# Designing a nanobody against a Poribacteria nucleotidyltransferase

The target is a nucleotidyltransferase from a Poribacteria bacterium, possibly one domain of a larger protein. The site combines helices, strands and loops, with hydrophobic side chains lying among charged ones.

Target sequence: MKLADIQKTLAESKDEIRREYKAEIQGIFGSYARGDFHADSDLDLLADFGESASLFDLVGLEEFLEAQFGCKVDVVSRRALRKEVRDAVAKEMVRL

Starting nanobody: EVQLVESGGGLVQAGGSLRLSCVASGITLDGRWLAWYRQPPGNERDWVATLLKYQEFYADSVKGRFTVSRDNAKNTLYLQMNSLEPEDTATYYCWDRDDNIWGQGTLVTVSS

Computed backbone of the complex, before any changes:
């Protein structure tokens, strides 16, 4: 699955993602953003969650997107991003 | 055999600090969904913190005081506990969600 197809699907699902999971996906990072992904690579997404969101919203969003894309999806909350990886994520990220 | 072994517990006065370790054998911790739980005397296990590849989460009662981390070279998950209070007294367990493996626990007692 190509990066452009992923971007299109995320754009089409934007309102549903916000409404159902209290989230807004900000970008794609990791192997899919770098272009060196394999069939078993995770799709890594950076998202902002609303203040009322919980881990249920994060896990639910991952499951929803896994059904859409047919691969493991790793939804990463910007607020919860580890300090050690912040620079690498910012450098790799392709904004939606 | 896959094992998680916690250590670093003990008796500490309120306001003190401890660092707990969880050493894994039989699995590699990198990239896994790892968590710390605690069981206060006479109570159920409560979630404390979760560490994933890119992110970390904390229970409200420990935010700003506890820090979870991992050393991949030592295959060890850590919990740094600062500003300890008597309410933090519990047996602390590490958990690997991906294989549903628990450690045996390490006792932390915080006295006033």

Residues are numbered sequentially along each chain, without an antibody numbering scheme. All structures and binding effects here are computed, not measured.

The nanobody initially engages the site mostly through its CDR2 loop. Each candidate is compared with the parent sequence, meaning the best design so far.

## CDR2 along the target's strand and loop

After Lys53His and Glu56Asp, the binder likely binds far more loosely. In the parent, the backbones of these CDR2 residues hydrogen-bond to target Arg82 and Ala80, respectively. The candidate has no reliable pose. Backbone bonds can survive a substitution, so the new side chains may be altering the loop's shape.

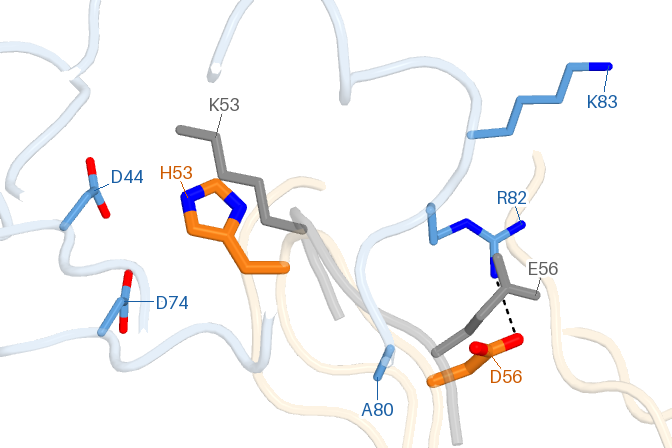
Lys53His and Glu56Asp with target Ala80, Arg82 and Lys83, showing old side chains in gray, new ones in orange and target residues in blue. Only one of the repeated predictions is pictured each time, with dashes for its possible hydrogen bonds; the text goes by what most predictions agree on, which may be fewer bonds.

The model suggests that Tyr54Leu leaves affinity much lower than before. Binder Tyr54 rests against target Phe29, Asp44, Val76 and Val85, and pairs its backbone with that of Arg82. Leucine yields no dependable pose. It is hydrophobic but shorter and not flat, so greasiness alone seems insufficient here.

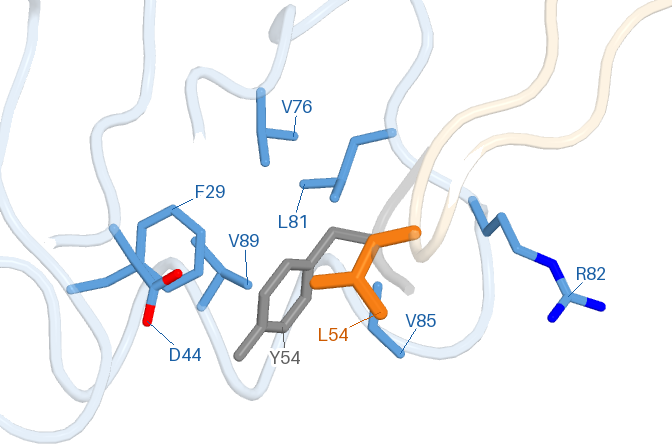
Tyr54Leu with target Phe29, Asp44, Val76 and Val85.

Setting Tyr54Glu with Gln55Tyr against the parent sequence, predicted binding strongly favors the parent. Binder Gln55 hydrogen-bonds to the backbone of target Val75 and Ser77 while touching Val76 and Ala80. This candidate removes that amide and brings a charge to Tyr54's mostly nonpolar patch. Either could explain its uncertain placement.

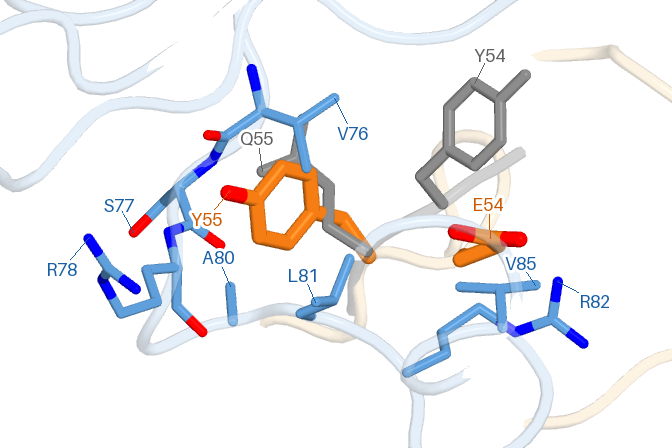
Tyr54Glu and Gln55Tyr, laid onto the parent's pose, with target Val76, Ser77, Ala80 and Val85.

With Tyr54Trp and Glu56Asp, binding is expected to decrease sharply. No convincing complex emerges. Tryptophan stays aromatic but may be too broad to fit by target Phe29 and Val76. Aspartate shortens the side chain lying against target Arg82, and the two effects cannot be separated.

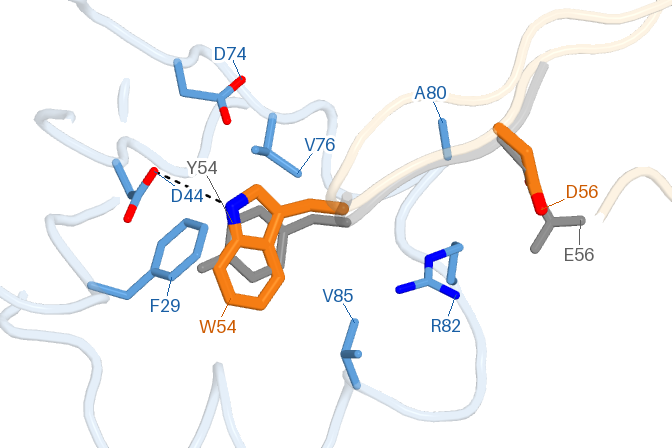
Tyr54Trp and Glu56Asp with target Phe29, Val76, Ala80 and Arg82.

After Leu51Ile and Tyr54Val, the binder likely binds much more weakly. Binder Leu51 leans on target Arg82 in the parent. Both replacements branch close to the backbone, which could strain CDR2, and valine lacks tyrosine's reach. The new contacts cannot be modelled reliably.

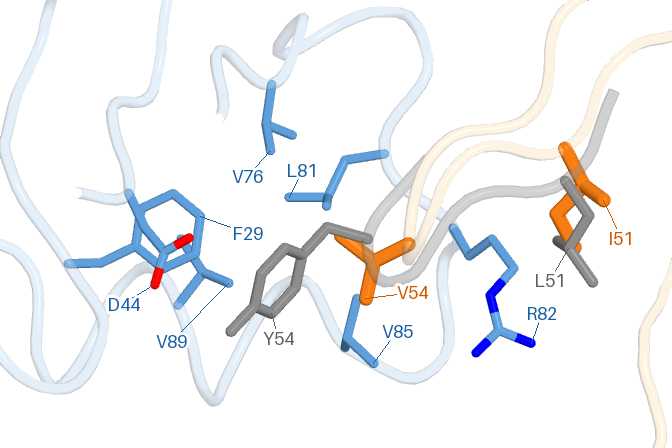
Leu51Ile and Tyr54Val with target Phe29, Val76, Arg82 and Val85.

The model suggests that Gln55Arg and Phe57Tyr leave affinity far below the parent's. Binder Phe57 sits against target Leu55 and Ala80, a nonpolar surface that may not suit an added hydroxyl. Arginine may also overshoot the backbone groups that glutamine reaches. Without a trustworthy pose, both remain guesses.

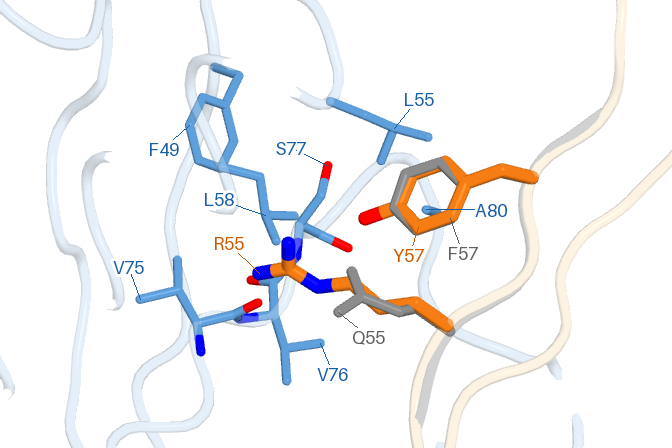
Gln55Arg and Phe57Tyr, laid onto the parent's pose, with target Leu55, Val75, Ser77 and Ala80.

Comparing Leu52Trp plus Tyr54Gln with the parent gives the parent a large predicted advantage. Binder Leu52 only grazes target Arg82. The candidate adds bulk there while stripping the ring from position 54, and it finds no well-defined position on the target.

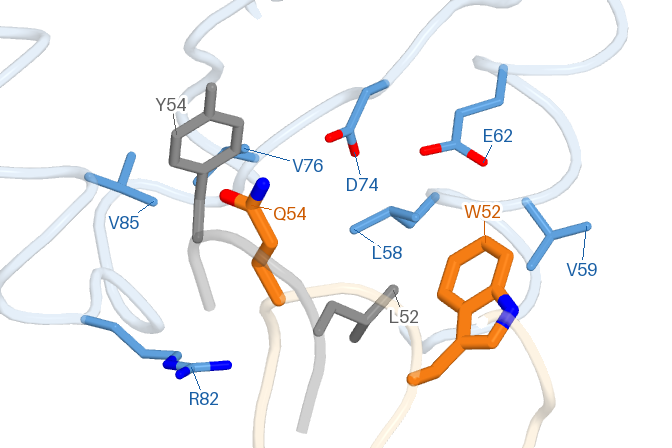
Leu52Trp and Tyr54Gln with target Asp74, Val76, Arg82 and Val85.

With Leu52Phe alone, binding is expected to fall steeply. Again the pose is unresolved. Leucine's faint contact with target Arg82 seems too little to account for this, so a large ring may instead disturb how CDR2 sits within the nanobody.

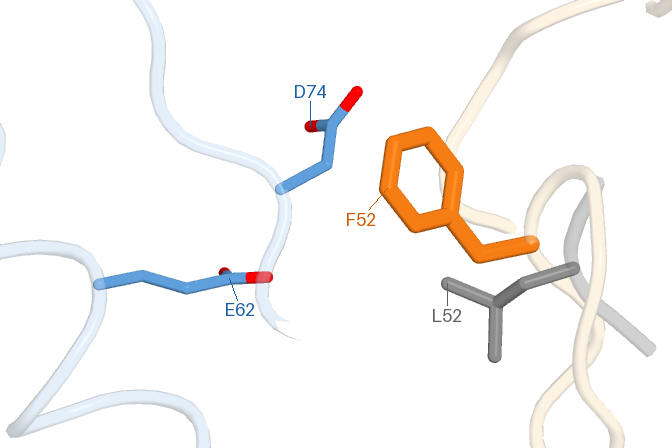
Leu52Phe with target Glu62 and Asp74.

After Gln55Tyr alone, the binder likely binds far more loosely. No credible pose results, even with binder Tyr54 intact. A rigid ring probably cannot reproduce glutamine's hydrogen bonds to the backbone of target Val75 and Ser77.

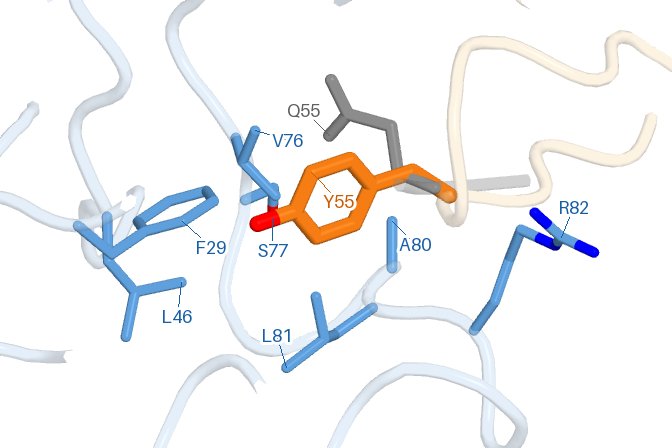
Gln55Tyr, laid onto the parent's pose, with target Val76, Ser77 and Ala80.

The model suggests that Glu56Ile and Phe57His leave affinity higher than before. Binder Ile56 keeps the backbone bond to target Ala80 and the contact with Arg82, but sheds a negative charge that lay near target Glu84. Binder His57 still meets target Leu55 and Ala80, and binder Thr50 now touches Leu55 too. Relief of charge repulsion is a plausible cause, though neither substitution is tested alone. Both are carried forward in the new parent sequence.

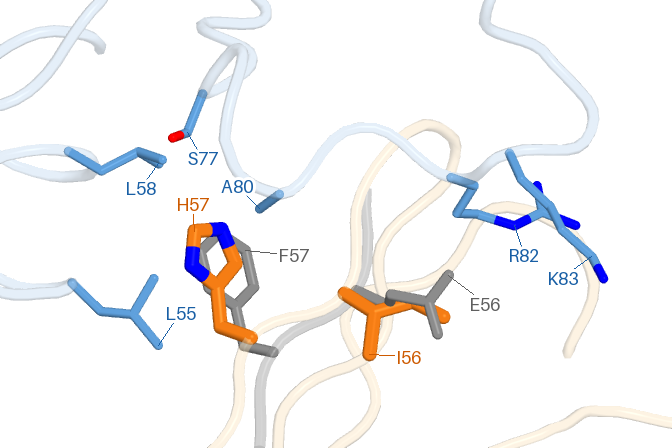
Glu56Ile and Phe57His with target Leu55, Ala80 and Arg82.

## CDR3 beside the target's helix

Arg97Lys against the parent sequence is a tie in predicted binding. Binder Arg97, in CDR3, brushes target Val59, whereas lysine makes no lasting contact. Binder Thr50 also loses target Leu55, and binder Tyr54 loses a contact with target Asp74, apparently at little cost. The parent keeps arginine.

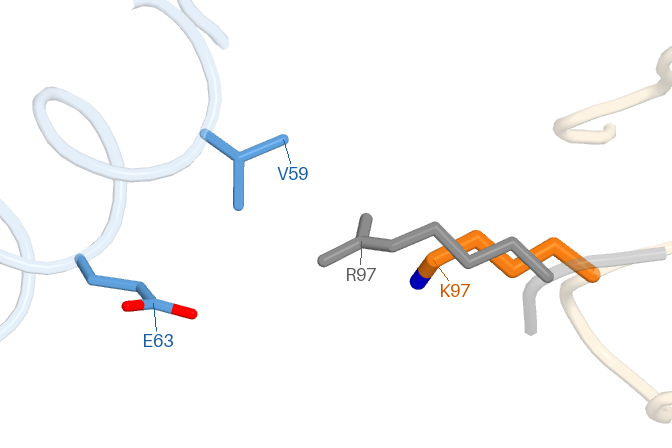
Arg97Lys with target Val59 and Glu63.

With Arg97Ala, binding is expected to decrease greatly. The model cannot place this candidate with confidence, which losing a light touch on target Val59 hardly explains. Since lysine is tolerated, a long, positive side chain may matter near this helix, which carries target Glu62 and Glu63.

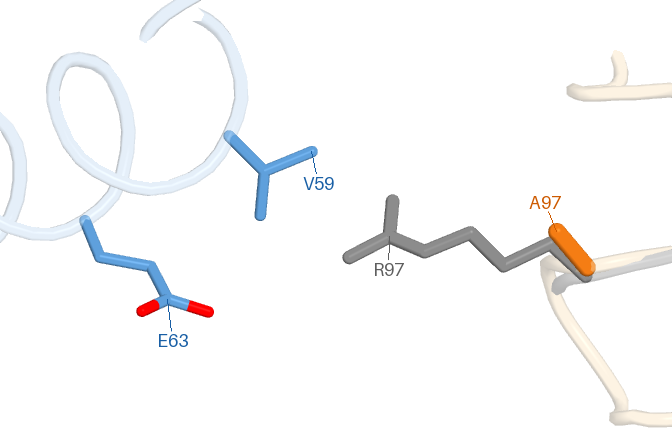
Arg97Ala, laid onto the parent's pose, with target Val59 and Glu63.

## CDR2 and the surrounding contacts

After Gln55Val, the binder likely binds much more loosely. Valine might suit target Val76 and Ala80, but its side chain cannot hydrogen-bond to the backbone of Val75 or Ser77. As with tyrosine, no reliable pose appears, suggesting that those bonds help position the loop.

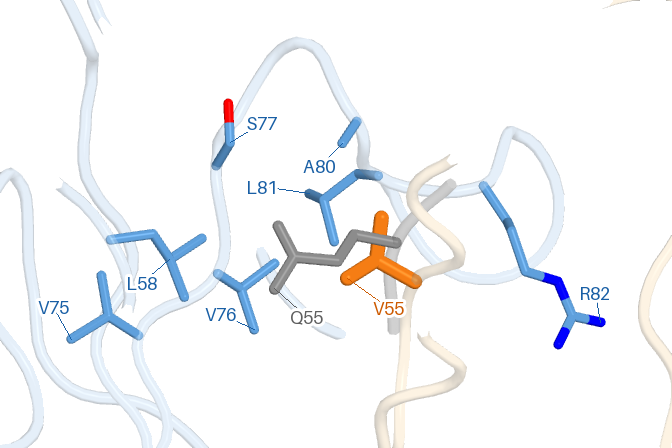
Gln55Val with target Val75, Val76, Ser77 and Ala80.

The model suggests that Leu51Glu and Ile56Met leave affinity far lower than before. Yet binder Glu51 forms a salt bridge with target Arg82, which leucine only skims in this parent. Binder Met56 retains isoleucine's contacts, and the backbone of binder Leu52 gains a hydrogen bond to Arg82. These contacts do not explain the result, and they show that an added salt bridge need not improve a design.

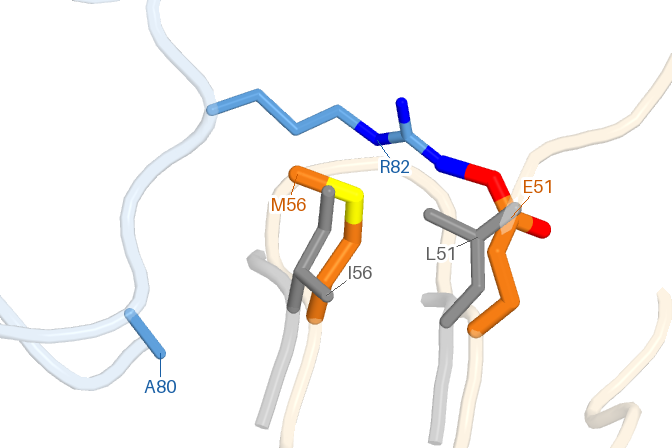
Leu51Glu and Ile56Met with target Ala80 and Arg82.

Between Leu52Ala and the parent sequence, the predicted advantage goes to the candidate. Alanine, like leucine, scarcely reaches target Arg82, so the differences lie elsewhere. Binder Arg97 gains a salt bridge with target Glu62, while binder Thr50 and Tyr54 give up target Leu55 and Asp74, respectively. A smaller residue may let the nanobody settle differently, consistent with the poor results for bulky rings here. Ala52 joins Ile56 and His57 in the parent sequence.

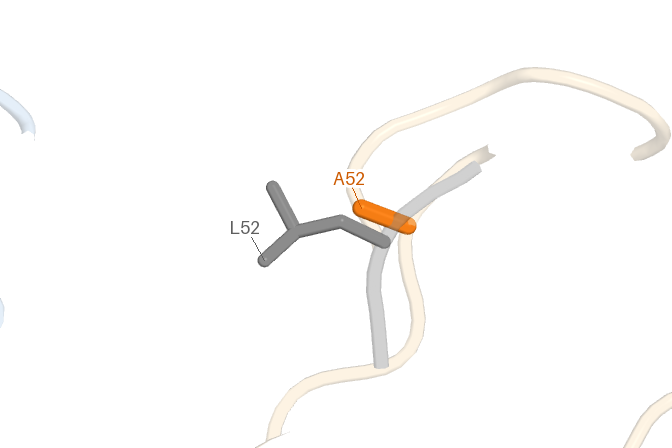
Leu52Ala, with no target residue close enough to be drawn.

With Tyr54Pro and Arg97Tyr, binding is expected to drop far below the parent's. Proline lacks both the aromatic ring and the backbone NH, threatening the pairing with target Arg82. Tyrosine at 97 might still touch target Val59 but cannot form the salt bridge to Glu62. The pose is uncertain, and either substitution could be responsible.

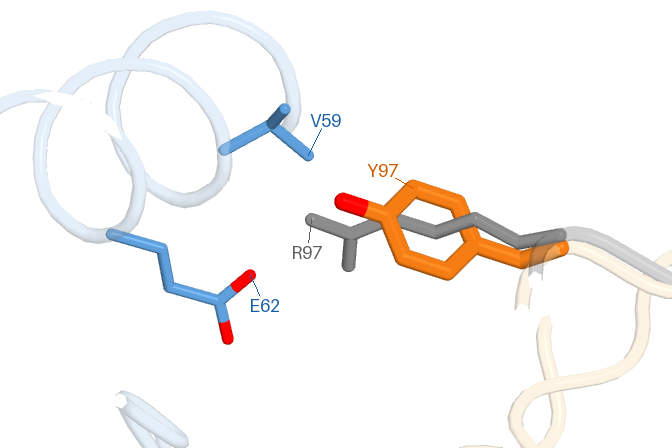
Arg97Tyr, laid onto the parent's pose, with target Val59 and Glu62.

After Tyr54Asn, the binder likely binds far more weakly. A short, polar amide is probably a poor cover for target Phe29, Val76 and Val85. Like every other candidate that replaces this tyrosine, it has no dependable pose.

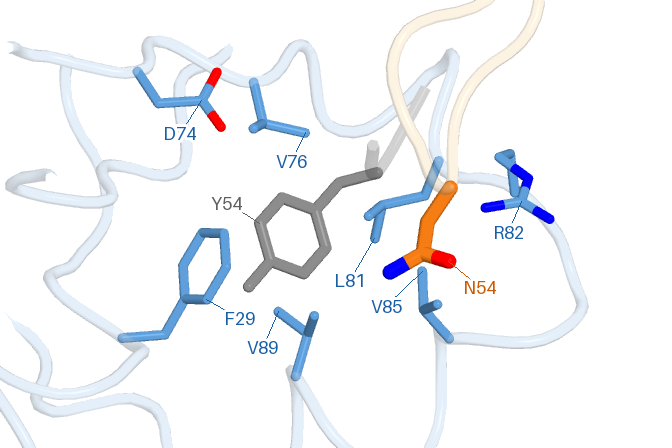
Tyr54Asn, laid onto the parent's pose, with target Phe29, Val76 and Val85.

The model suggests that Leu51Ile and His57Asn leave affinity much lower than before. Binder Ile51 loses even leucine's slight contact with target Arg82. Binder Asn57 leaves target Leu55 and only grazes Ala80, while binder Trp33 loses target Leu58. Thinner packing along this helix may be the cost, though the share of each substitution is unknown.

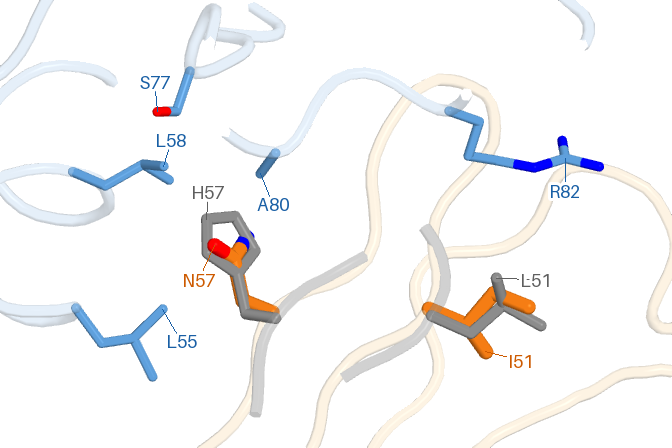
Leu51Ile and His57Asn with target Leu55, Leu58, Ala80 and Arg82.

Lys53Glu with Tyr54Trp, set against the parent sequence, gives the parent a wide predicted lead. Both positions hydrogen-bond to target Arg82 through their backbones in the parent, and the candidate cannot be docked convincingly. Reversing a charge near an acidic surface or enlarging the ring could each be at fault.

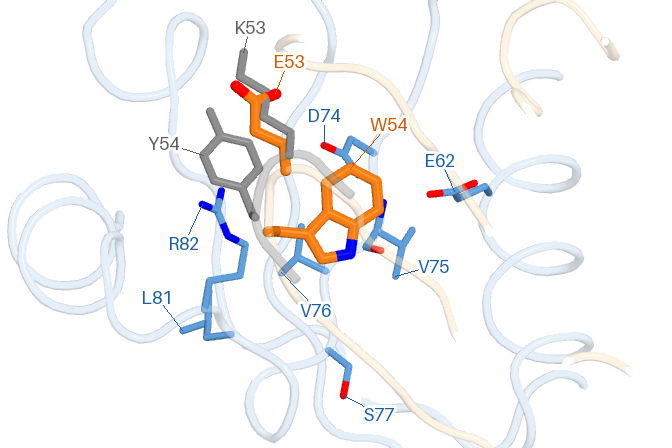
Lys53Glu and Tyr54Trp, laid onto the parent's pose, with target Glu62, Asp74, Val76 and Arg82.

## The interface as a whole

The best design carries Leu52Ala, Glu56Ile and Phe57His. It is predicted to bind far better than the starting nanobody, with moderate confidence in its modelled interface.

Final nanobody: EVQLVESGGGLVQAGGSLRLSCVASGITLDGRWLAWYRQPPGNERDWVATLAKYQIHYADSVKGRFTVSRDNAKNTLYLQMNSLEPEDTATYYCWDRDDNIWGQGTLVTVSS

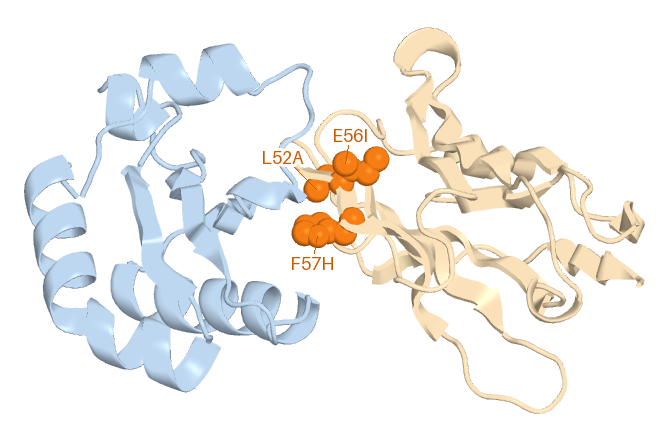
The whole final complex, with the target in pale blue, the binder in pale orange and the side chains that differ from the start as orange spheres.

The predictions favor an interface centered on binder Tyr54 and Gln55. Tyrosine covers target Phe29, Val76 and Val85, while glutamine's amide bonds to the backbone of Val75 and Ser77. Backbone hydrogen bonds from binder positions 53, 54 and 56 hold the loop against target Arg82 and Ala80.

Around this core, the predictions favor a small residue at binder position 52 and, as a pair, uncharged isoleucine at 56 and histidine at 57. The ring at 57 joins binder Trp33 and Trp47 against target Leu55. Position 97 appears to need a long, positive side chain, with arginine reaching target Glu62.

They argue against replacing Tyr54 or Gln55, putting a bulky ring at 52, or trimming 97 to alanine. Changing binder Leu51 or Lys53, or shrinking the ring at 57 to asparagine, also looks unfavorable, though that evidence comes only from paired substitutions.